# Shaping a minibinder for an Asgard Roadblock/LAMTOR2 protein

The starting design was a helical, 72-residue minibinder set against a Roadblock/LAMTOR2 domain-containing protein from the Asgard group. All structures and effects on binding came from computer prediction, not measurement.

Target: MVEDINKTVVRQVGAVRKDMARRTVNMVDKAKIEKIVADVMAANADIQGIVVCDAKGNVIFGHTITGDVKHAEVAKLAVKIAANSAQLVSGLDQGGLKEVTIASEKGLVVILGDVELVLAGIAGETAREAMGLIRIALRRALLNMVAD

Starting design: SREDRSLAFALYVALKHGDYEAARKFLKRMKHVSAEEIEKNIRKLAKKYNIPEKEAEEIEKTLSKLLKERDQ

This is the structural model for those sequences.
């Protein structure tokens, strides 16, 4: 498409823009994700970790302040849980998956998805009393990560 | 505390991106944390994320300057 528009000048400009956009998205995606994760966790002490991955479970960035958490294992499980949950709601004619919230004995895990990104938020026991606020903060973080 | 560790991470990210106004803001929120403890936590984070040694040295140098500013 871009290559069909004035191959001399526009293709050169298009190639530079495509390369810059890919490089900007790659750098901005990781650097942007890193900053968004840092800001969300600084504002929400009950959030103990965030792992961001692609739809295949490849970790893009993760940070956790508790335990020796293996981000790749969290990402892999989060994608599997999201995929199975999406199948469930689709089979019940409820449309696409928005979110999975897992309440555990000692905390919460919130799994959110977009077309290209999966975010897993890890929060402690006290986060259950503010679950609505935590879910909102994590959804906003994901939206900011995918925004242009 | 967990809050202090989250602030240390935010400080680390700010320093890594050259956002020194954000770094100063986070250091003010960490005024109860000693300069030595902050430097230790930033070194741990640099090691955790395997950043280049030269980048880690620059971060530590800048952090030292900002801590002196904070502690005056």
């Amino acid at each position: 498409m871009v290559e069909d528009i004035n191959k001399t000048v526009v293709r050169q400009v298009g190639a530079v823009r495509k390369d810059m956009a890919r490089r900007t998205v790659n750098m901005v995606d990781k650097a942007k994700i890193e900053k968004i994760v840092a800001d969300v966790m600084a504002a929400n002490a009950d959030i103990q970790g965030i792992v961001v991955c692609d739809a295949k479970g490849n970790v893009i960035f993760g940070h956790t302040i508790t335990g020796d958490v293996k981000h790749a294992e969290v990402a892999k499980l989060a994608v599997k849980i999201a995929a199975n949950s999406a199948q469930l709601v689709s089979g019940l004619d409820q449309g696409g998956l928005k979110e999975v919230t897992i309440a555990s004995e000692k905390g919460l895990v919130v799994i959110l998805g977009d077309v290209e990104l999966v975010l897993a938020g890890i929060a402690g026991e006290t986060a259950r009393e503010a679950m609505g606020l935590i879910r909102i903060a994590l959804r906003r973080a994901l939206l900011n990560m995918v925004a242009d | 505390s967990r809050e202090d560790r989250s602030l240390a991470f935010a400080l680390y990210v700010a320093l890594k991106h050259g956002d020194y106004e954000a770094a100063r803001k986070f250091l003010k929120r960490m005024k109860h944390v000693s300069a030595e403890e902050i430097e230790k936590n930033i070194r741990k984070l640099a090691k955790k994320y395997n950043i280049p040694e030269k980048e880690a040295e620059e971060i530590e140098k800048t952090l030292s300057k900002l801590l002196k500013e904070r502690d005056q």

The binder's first helix lay along a target helix and the neighbouring strand. Binder S6, F9, A10 and V13 covered a largely nonpolar patch around target V37, A38, M41 and F61. At one end, binder R2 and R5 reached target I65; at the other, binder K16, H17 and D19 met the charged target pair E34 and K35. The second and third helices added contacts from the sides.

Every mutation below was made in the binder, and target residues are labelled as such.

## 1. S6->G and K16->G

In the first helix, S6 rested on target M41, and K16 formed a salt bridge with target E34. Replacing both with glycine weakened predicted affinity, so the starting design remained the running best. The variant could not be placed reliably on the target. Glycine removes side-chain contacts and tends to loosen helices, and either effect may have mattered.

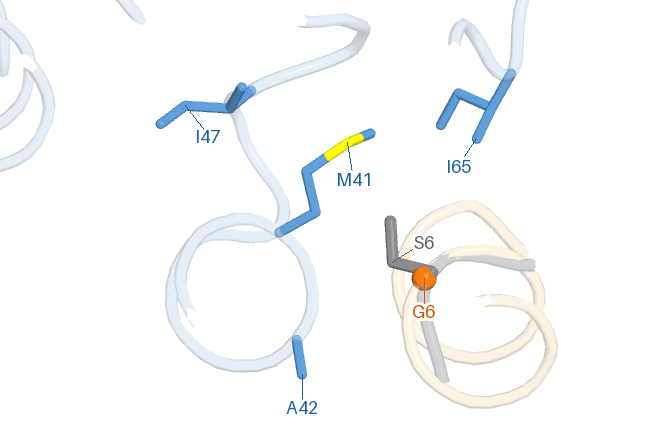
S6->G near target M41, A42, I47 and I65, with the old side chain gray, the new one orange and target residues blue. The close-ups each come from a single predicted structure, whose polar contacts are dashed; the text follows the consensus of the predictions, so the two can differ.

## 2. K16->G and D19->S

K16 paired with target E34, and the loop residue D19 with target K35. Computed binding strength for this variant was far lower than for the running best. No dependable binding arrangement emerged. Losing both charge pairs may have freed this end of the helix, though neither mutation was tested alone.

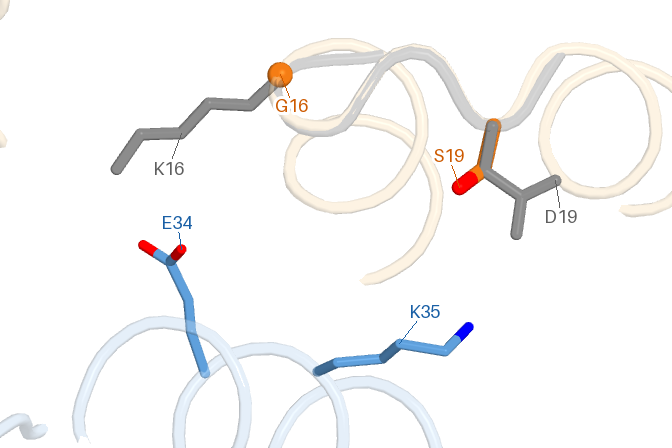
D19->S and K16->G beside target E34 and K35, with the variant overlaid on the earlier design's pose.

## 3. A10->M and K16->L

A10 sat against target A38, while K16 supplied the charge opposite target E34. With these mutations, modelled binding went down sharply. The binder's placement was again uncertain. Methionine may have been too long for a close approach between helices, and leucine could not form a salt bridge.

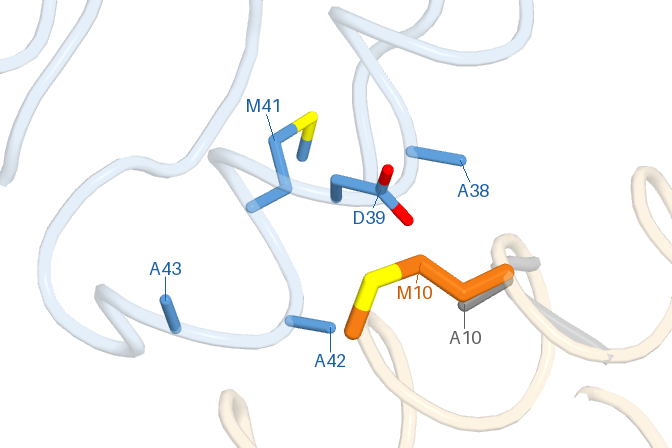
A10->M near target A38, M41 and A42, with the variant overlaid on the earlier design's pose.

## 4. H17->Y and Y49->H

H17, ending the first helix, touched target A31 and hydrogen-bonded to target E34. Y49, in the third, lay on target F61 and hydrogen-bonded to target H63 and the backbone of target G62. The pair improved predicted affinity and was carried forward.

Y17 kept the hydrogen bond and spread across target A31, E34 and K35. H49 lay against target F61 and H63, still bonding to the latter. Broader aromatic coverage or a better fit at the strand could explain the gain, which came despite losing the bridge from D19 to target K35.

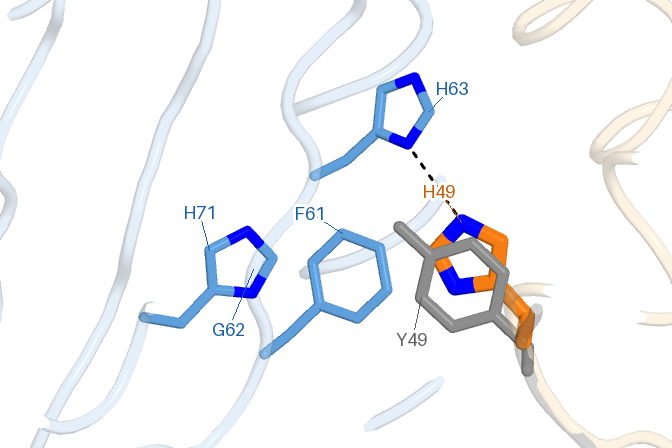
Y49->H beside target F61, G62 and H63.

## 5. I51->A

I51 lay in a loop and had no lasting contact with the target. Predicted binding strength for the alanine variant was higher than for the running best, and the mutation was kept. A51 made no lasting contact either, and K16 stopped packing against target E34 while keeping its salt bridge. The contacts did not explain the gain.

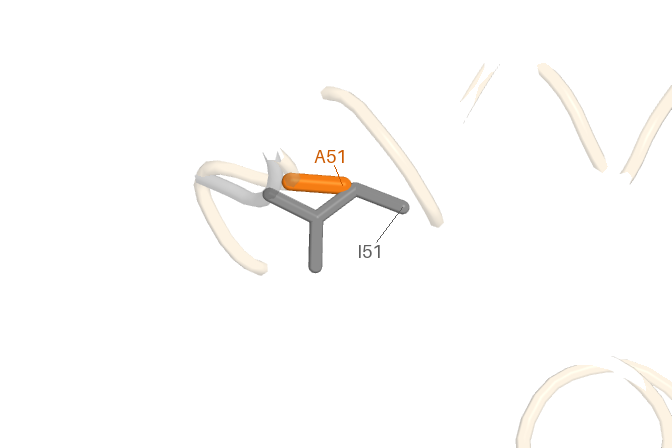
I51->A, with no target residue near enough to draw.

## 6. R5->K and K48->M

R5 leaned on target I65 and hydrogen-bonded to its backbone; K48, in the third helix, bonded to the backbone of target T64. Modelled binding went up, and both mutations joined the running best. K5 still lay against target I65, while M48 only grazed target H63 and T64. Both hydrogen bonds were apparently dispensable, perhaps because water competes well for exposed backbone groups.

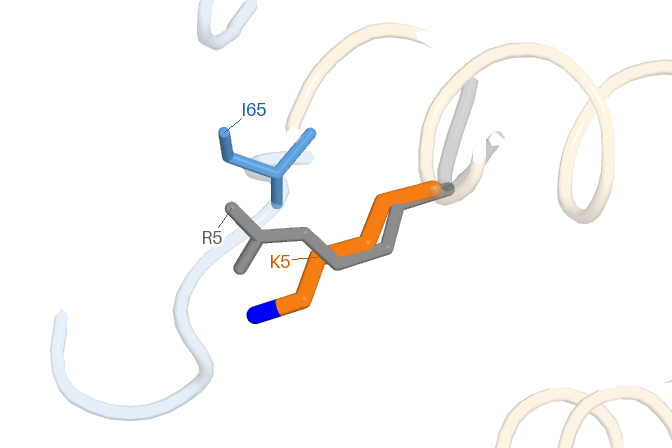
R5->K beside target I65.

## 7. R2->K and A22->K

R2 touched target Q48 and I65, whereas A22, in the second helix, had no consistent partner. These mutations improved computed affinity and were retained. K2 kept only the contact with target I65, and K22 formed a salt bridge with target D39. Reaching this acidic side chain plausibly helped, although this trial could not separate the two changes.

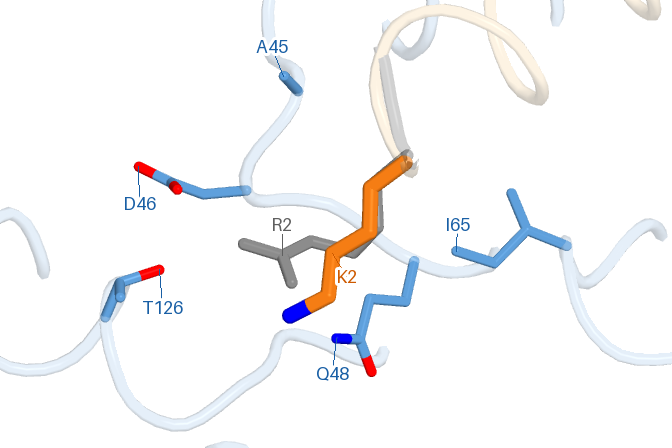
R2->K near target D46, Q48 and I65.

## 8. F9->W and H49->L

F9 nestled among target V37, A38, M41, F61 and H63, and H49 also engaged the last two. Predicted binding strength fell far below that of the running best. W9 stayed in the patch but lost target M41, and L49 lost steady contact altogether. The larger ring may have fitted less well, and leucine's side chain could not hydrogen-bond to target H63.

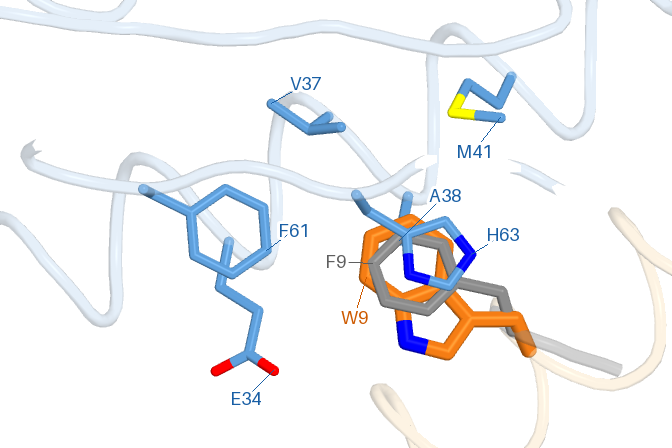
F9->W among target V37, A38, M41, F61 and H63.

## 9. E3->I and K5->W

Early in the first helix, E3 touched target A45 and K5 touched target I65, both loop residues. Computed binding dropped steeply. W5 still met target I65, but K2 no longer did, and I3 found no steady partner. Bulkier, greasier side chains may have disturbed the seating of this end of the helix.

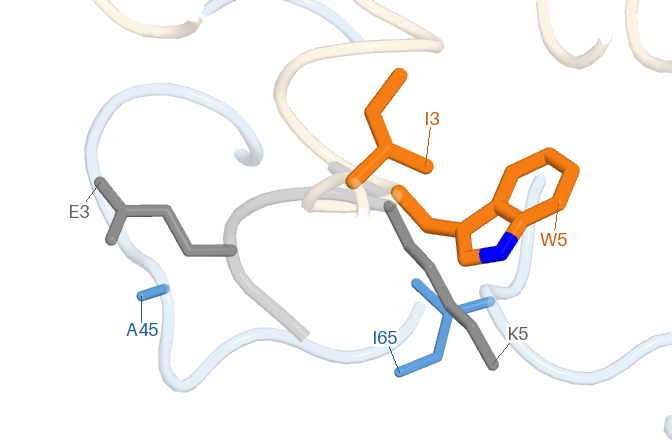
K5->W and E3->I near target A45 and I65.

## 10. K22->S

K22 held the salt bridge to target D39. Changing it alone to serine weakened predicted affinity. Short and uncharged, S22 made no lasting contact, supporting the inference that this charge pair had contributed to the gain in trial 7.

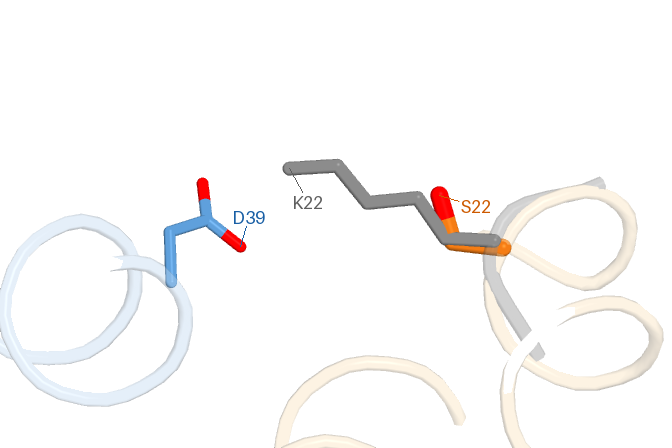
K22->S beside target D39.

## 11. E3->A and S6->F

E3 lay against target A45, and the small S6 against target M41. Modelled binding strength was much lower than for the running best. F6 reached target M41, A45, I47, Q48 and I65, but A3 lost contact, K2 left target I65, and R29 lost its hydrogen bond to the backbone of target A42. The ring may have acted as a wedge, gaining its own contacts at the expense of others.

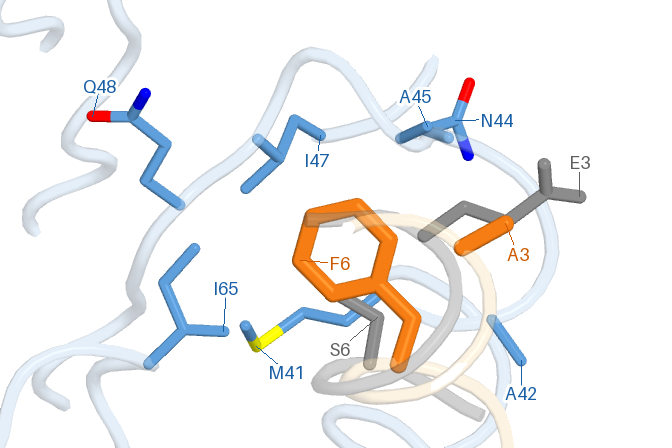
S6->F and E3->A near target M41, A45, I47, Q48 and I65.

## 12. A10->Y and L45->V

A10 faced target A38, and L45, in the third helix, brushed target H63. Predicted binding went down a long way. Y10 touched target A38, M41 and A42 and hydrogen-bonded to the backbone of target M41, while V45 had no steady contact. However, S6 lost target M41, and R29 lost its bond to target A42. As suspected with methionine, a large residue at position 10 probably crowded the helices.

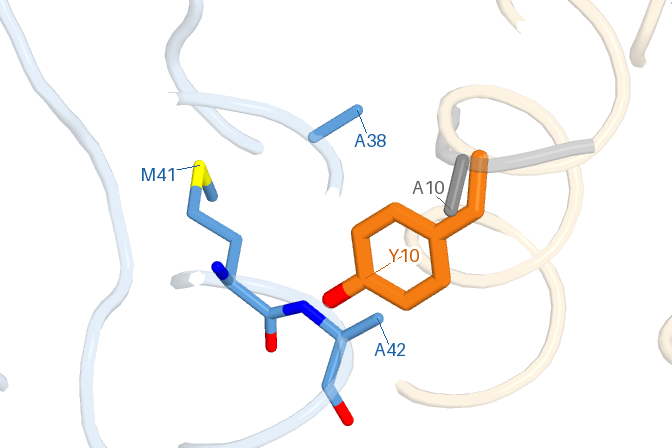
A10->Y against target A38, M41 and A42.

## 13. E21->D and L45->N

E21, in the second helix, had no regular target partner, and L45 only skimmed target H63. The mutations left predicted affinity about as it was and were not adopted. D21 remained unengaged, and N45 kept the light touch, suggesting that neither position contributed much.

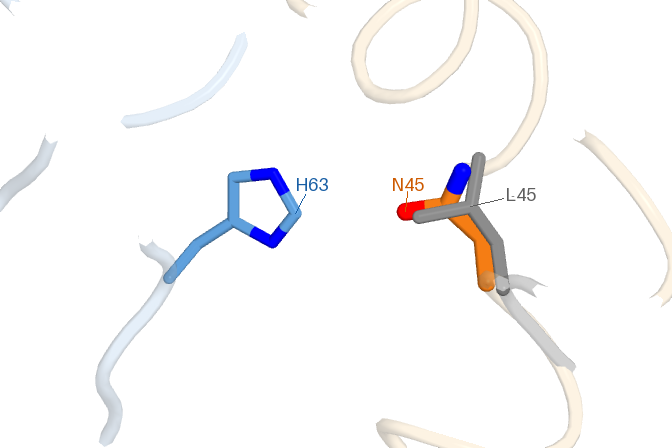
L45->N beside target H63.

## 14. Y17->Q and R29->L

Y17 covered target A31, E34 and K35, while R29 reached from the second helix to the backbone of target A42. Computed binding strength was lower than for the running best. Q17 made only a hydrogen bond to the backbone of target A31, and L29 had no steady partner. V13 also lost target K35, and F26 lost target A42. Removing either the ring or the arginine could have loosened this neighbouring packing.

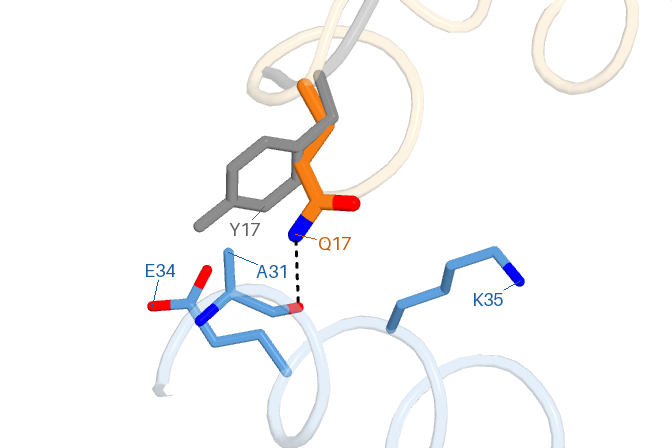
Y17->Q near target A31, E34 and K35.

## 15. Y17->E and H49->N

Both old residues combined ring packing with a hydrogen bond, Y17 to target E34 and H49 to target H63. Modelled binding went down greatly. E17 put a negative charge near target E34, which N49 now just brushed, and K22 ended up near the positive target K35. Repulsion probably compounded the loss of the two rings.

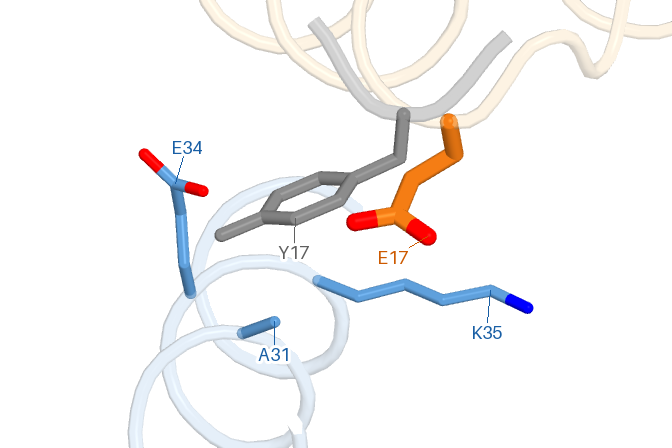
Y17->E near target A31, E34 and K35.

## 16. K2->N and F9->A

K2 rested on target I65, and F9 spanned the patch between the target's helix and strand. This pair greatly weakened predicted affinity. N2 preserved its contact, but A9 touched only target H63, against which L45 now also settled. Leaving the nonpolar patch unfilled was the likelier cause, though the mutations were not separated.

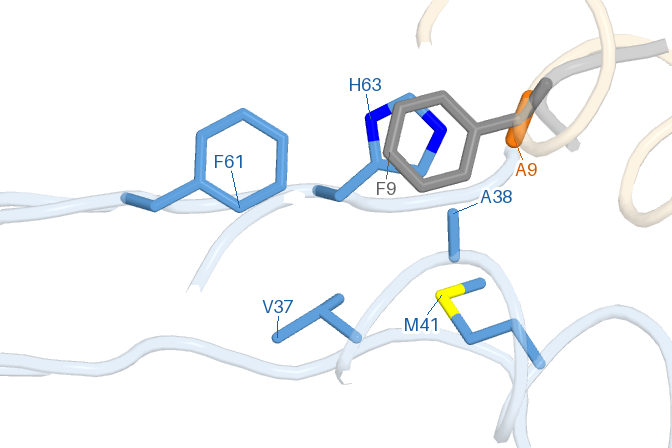
F9->A among target V37, A38, M41, F61 and H63.

## 17. S6->V and F9->S

S6 and F9, about a helical turn apart, both touched target M41, with F9 extending to target F61 and H63. Predicted binding strength was far lower than for the running best. The modelled arrangement was too uncertain to assign contacts. Serine presumably could not replace the ring's nonpolar surface, and the branched valine may have suited the helix poorly.

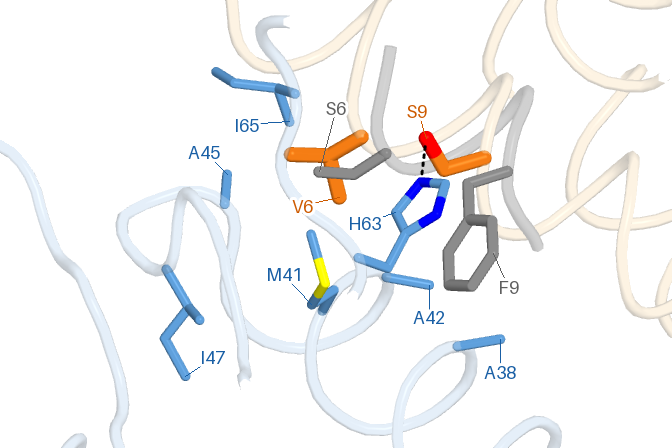
F9->S and S6->V near target A38, M41, I47 and H63.

## What this target wants from a binder

The best design came from trial 7 and carried R2->K, R5->K, H17->Y, A22->K, K48->M, Y49->H and I51->A. Its predicted binding was far better than that of the starting design, and its interface was modelled with confidence.

Final design: SKEDKSLAFALYVALKYGDYEKARKFLKRMKHVSAEEIEKNIRKLAKMHNAPEKEAEEIEKTLSKLLKERDQ

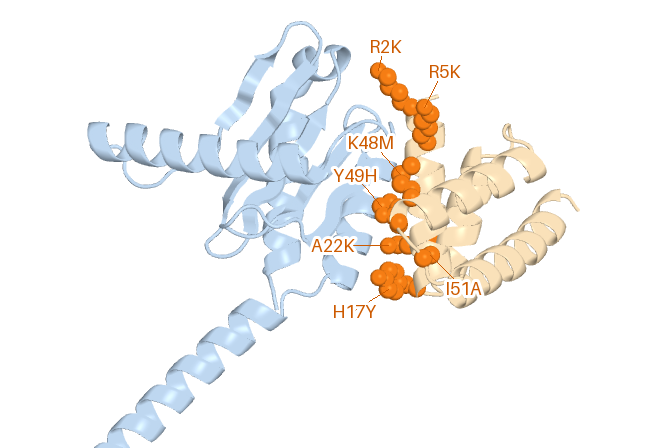
The final complex, with the target pale blue, the binder pale orange and side chains that differ from the start as orange spheres.

The predictions favored a helix with phenylalanine at position 9, filling the patch formed by target V37, A38, M41, F61 and H63, flanked by the small S6 and A10. They also favored rings that could both pack and hydrogen-bond: Y17 at target E34 and H49 at target H63. Around this core, the preferred design paired K16 with target E34, K22 with target D39, and R29 with the backbone of target A42, while K2 and K5 lay on target I65.

The predictions disfavored variants with bulk at positions 5, 6 or 10, a larger or smaller residue at 9, glycines in the first helix, or an acid facing target E34. Most of these lessons were inferred from paired mutations; only alanine at 51 and lysine at 22 were supported by single changes.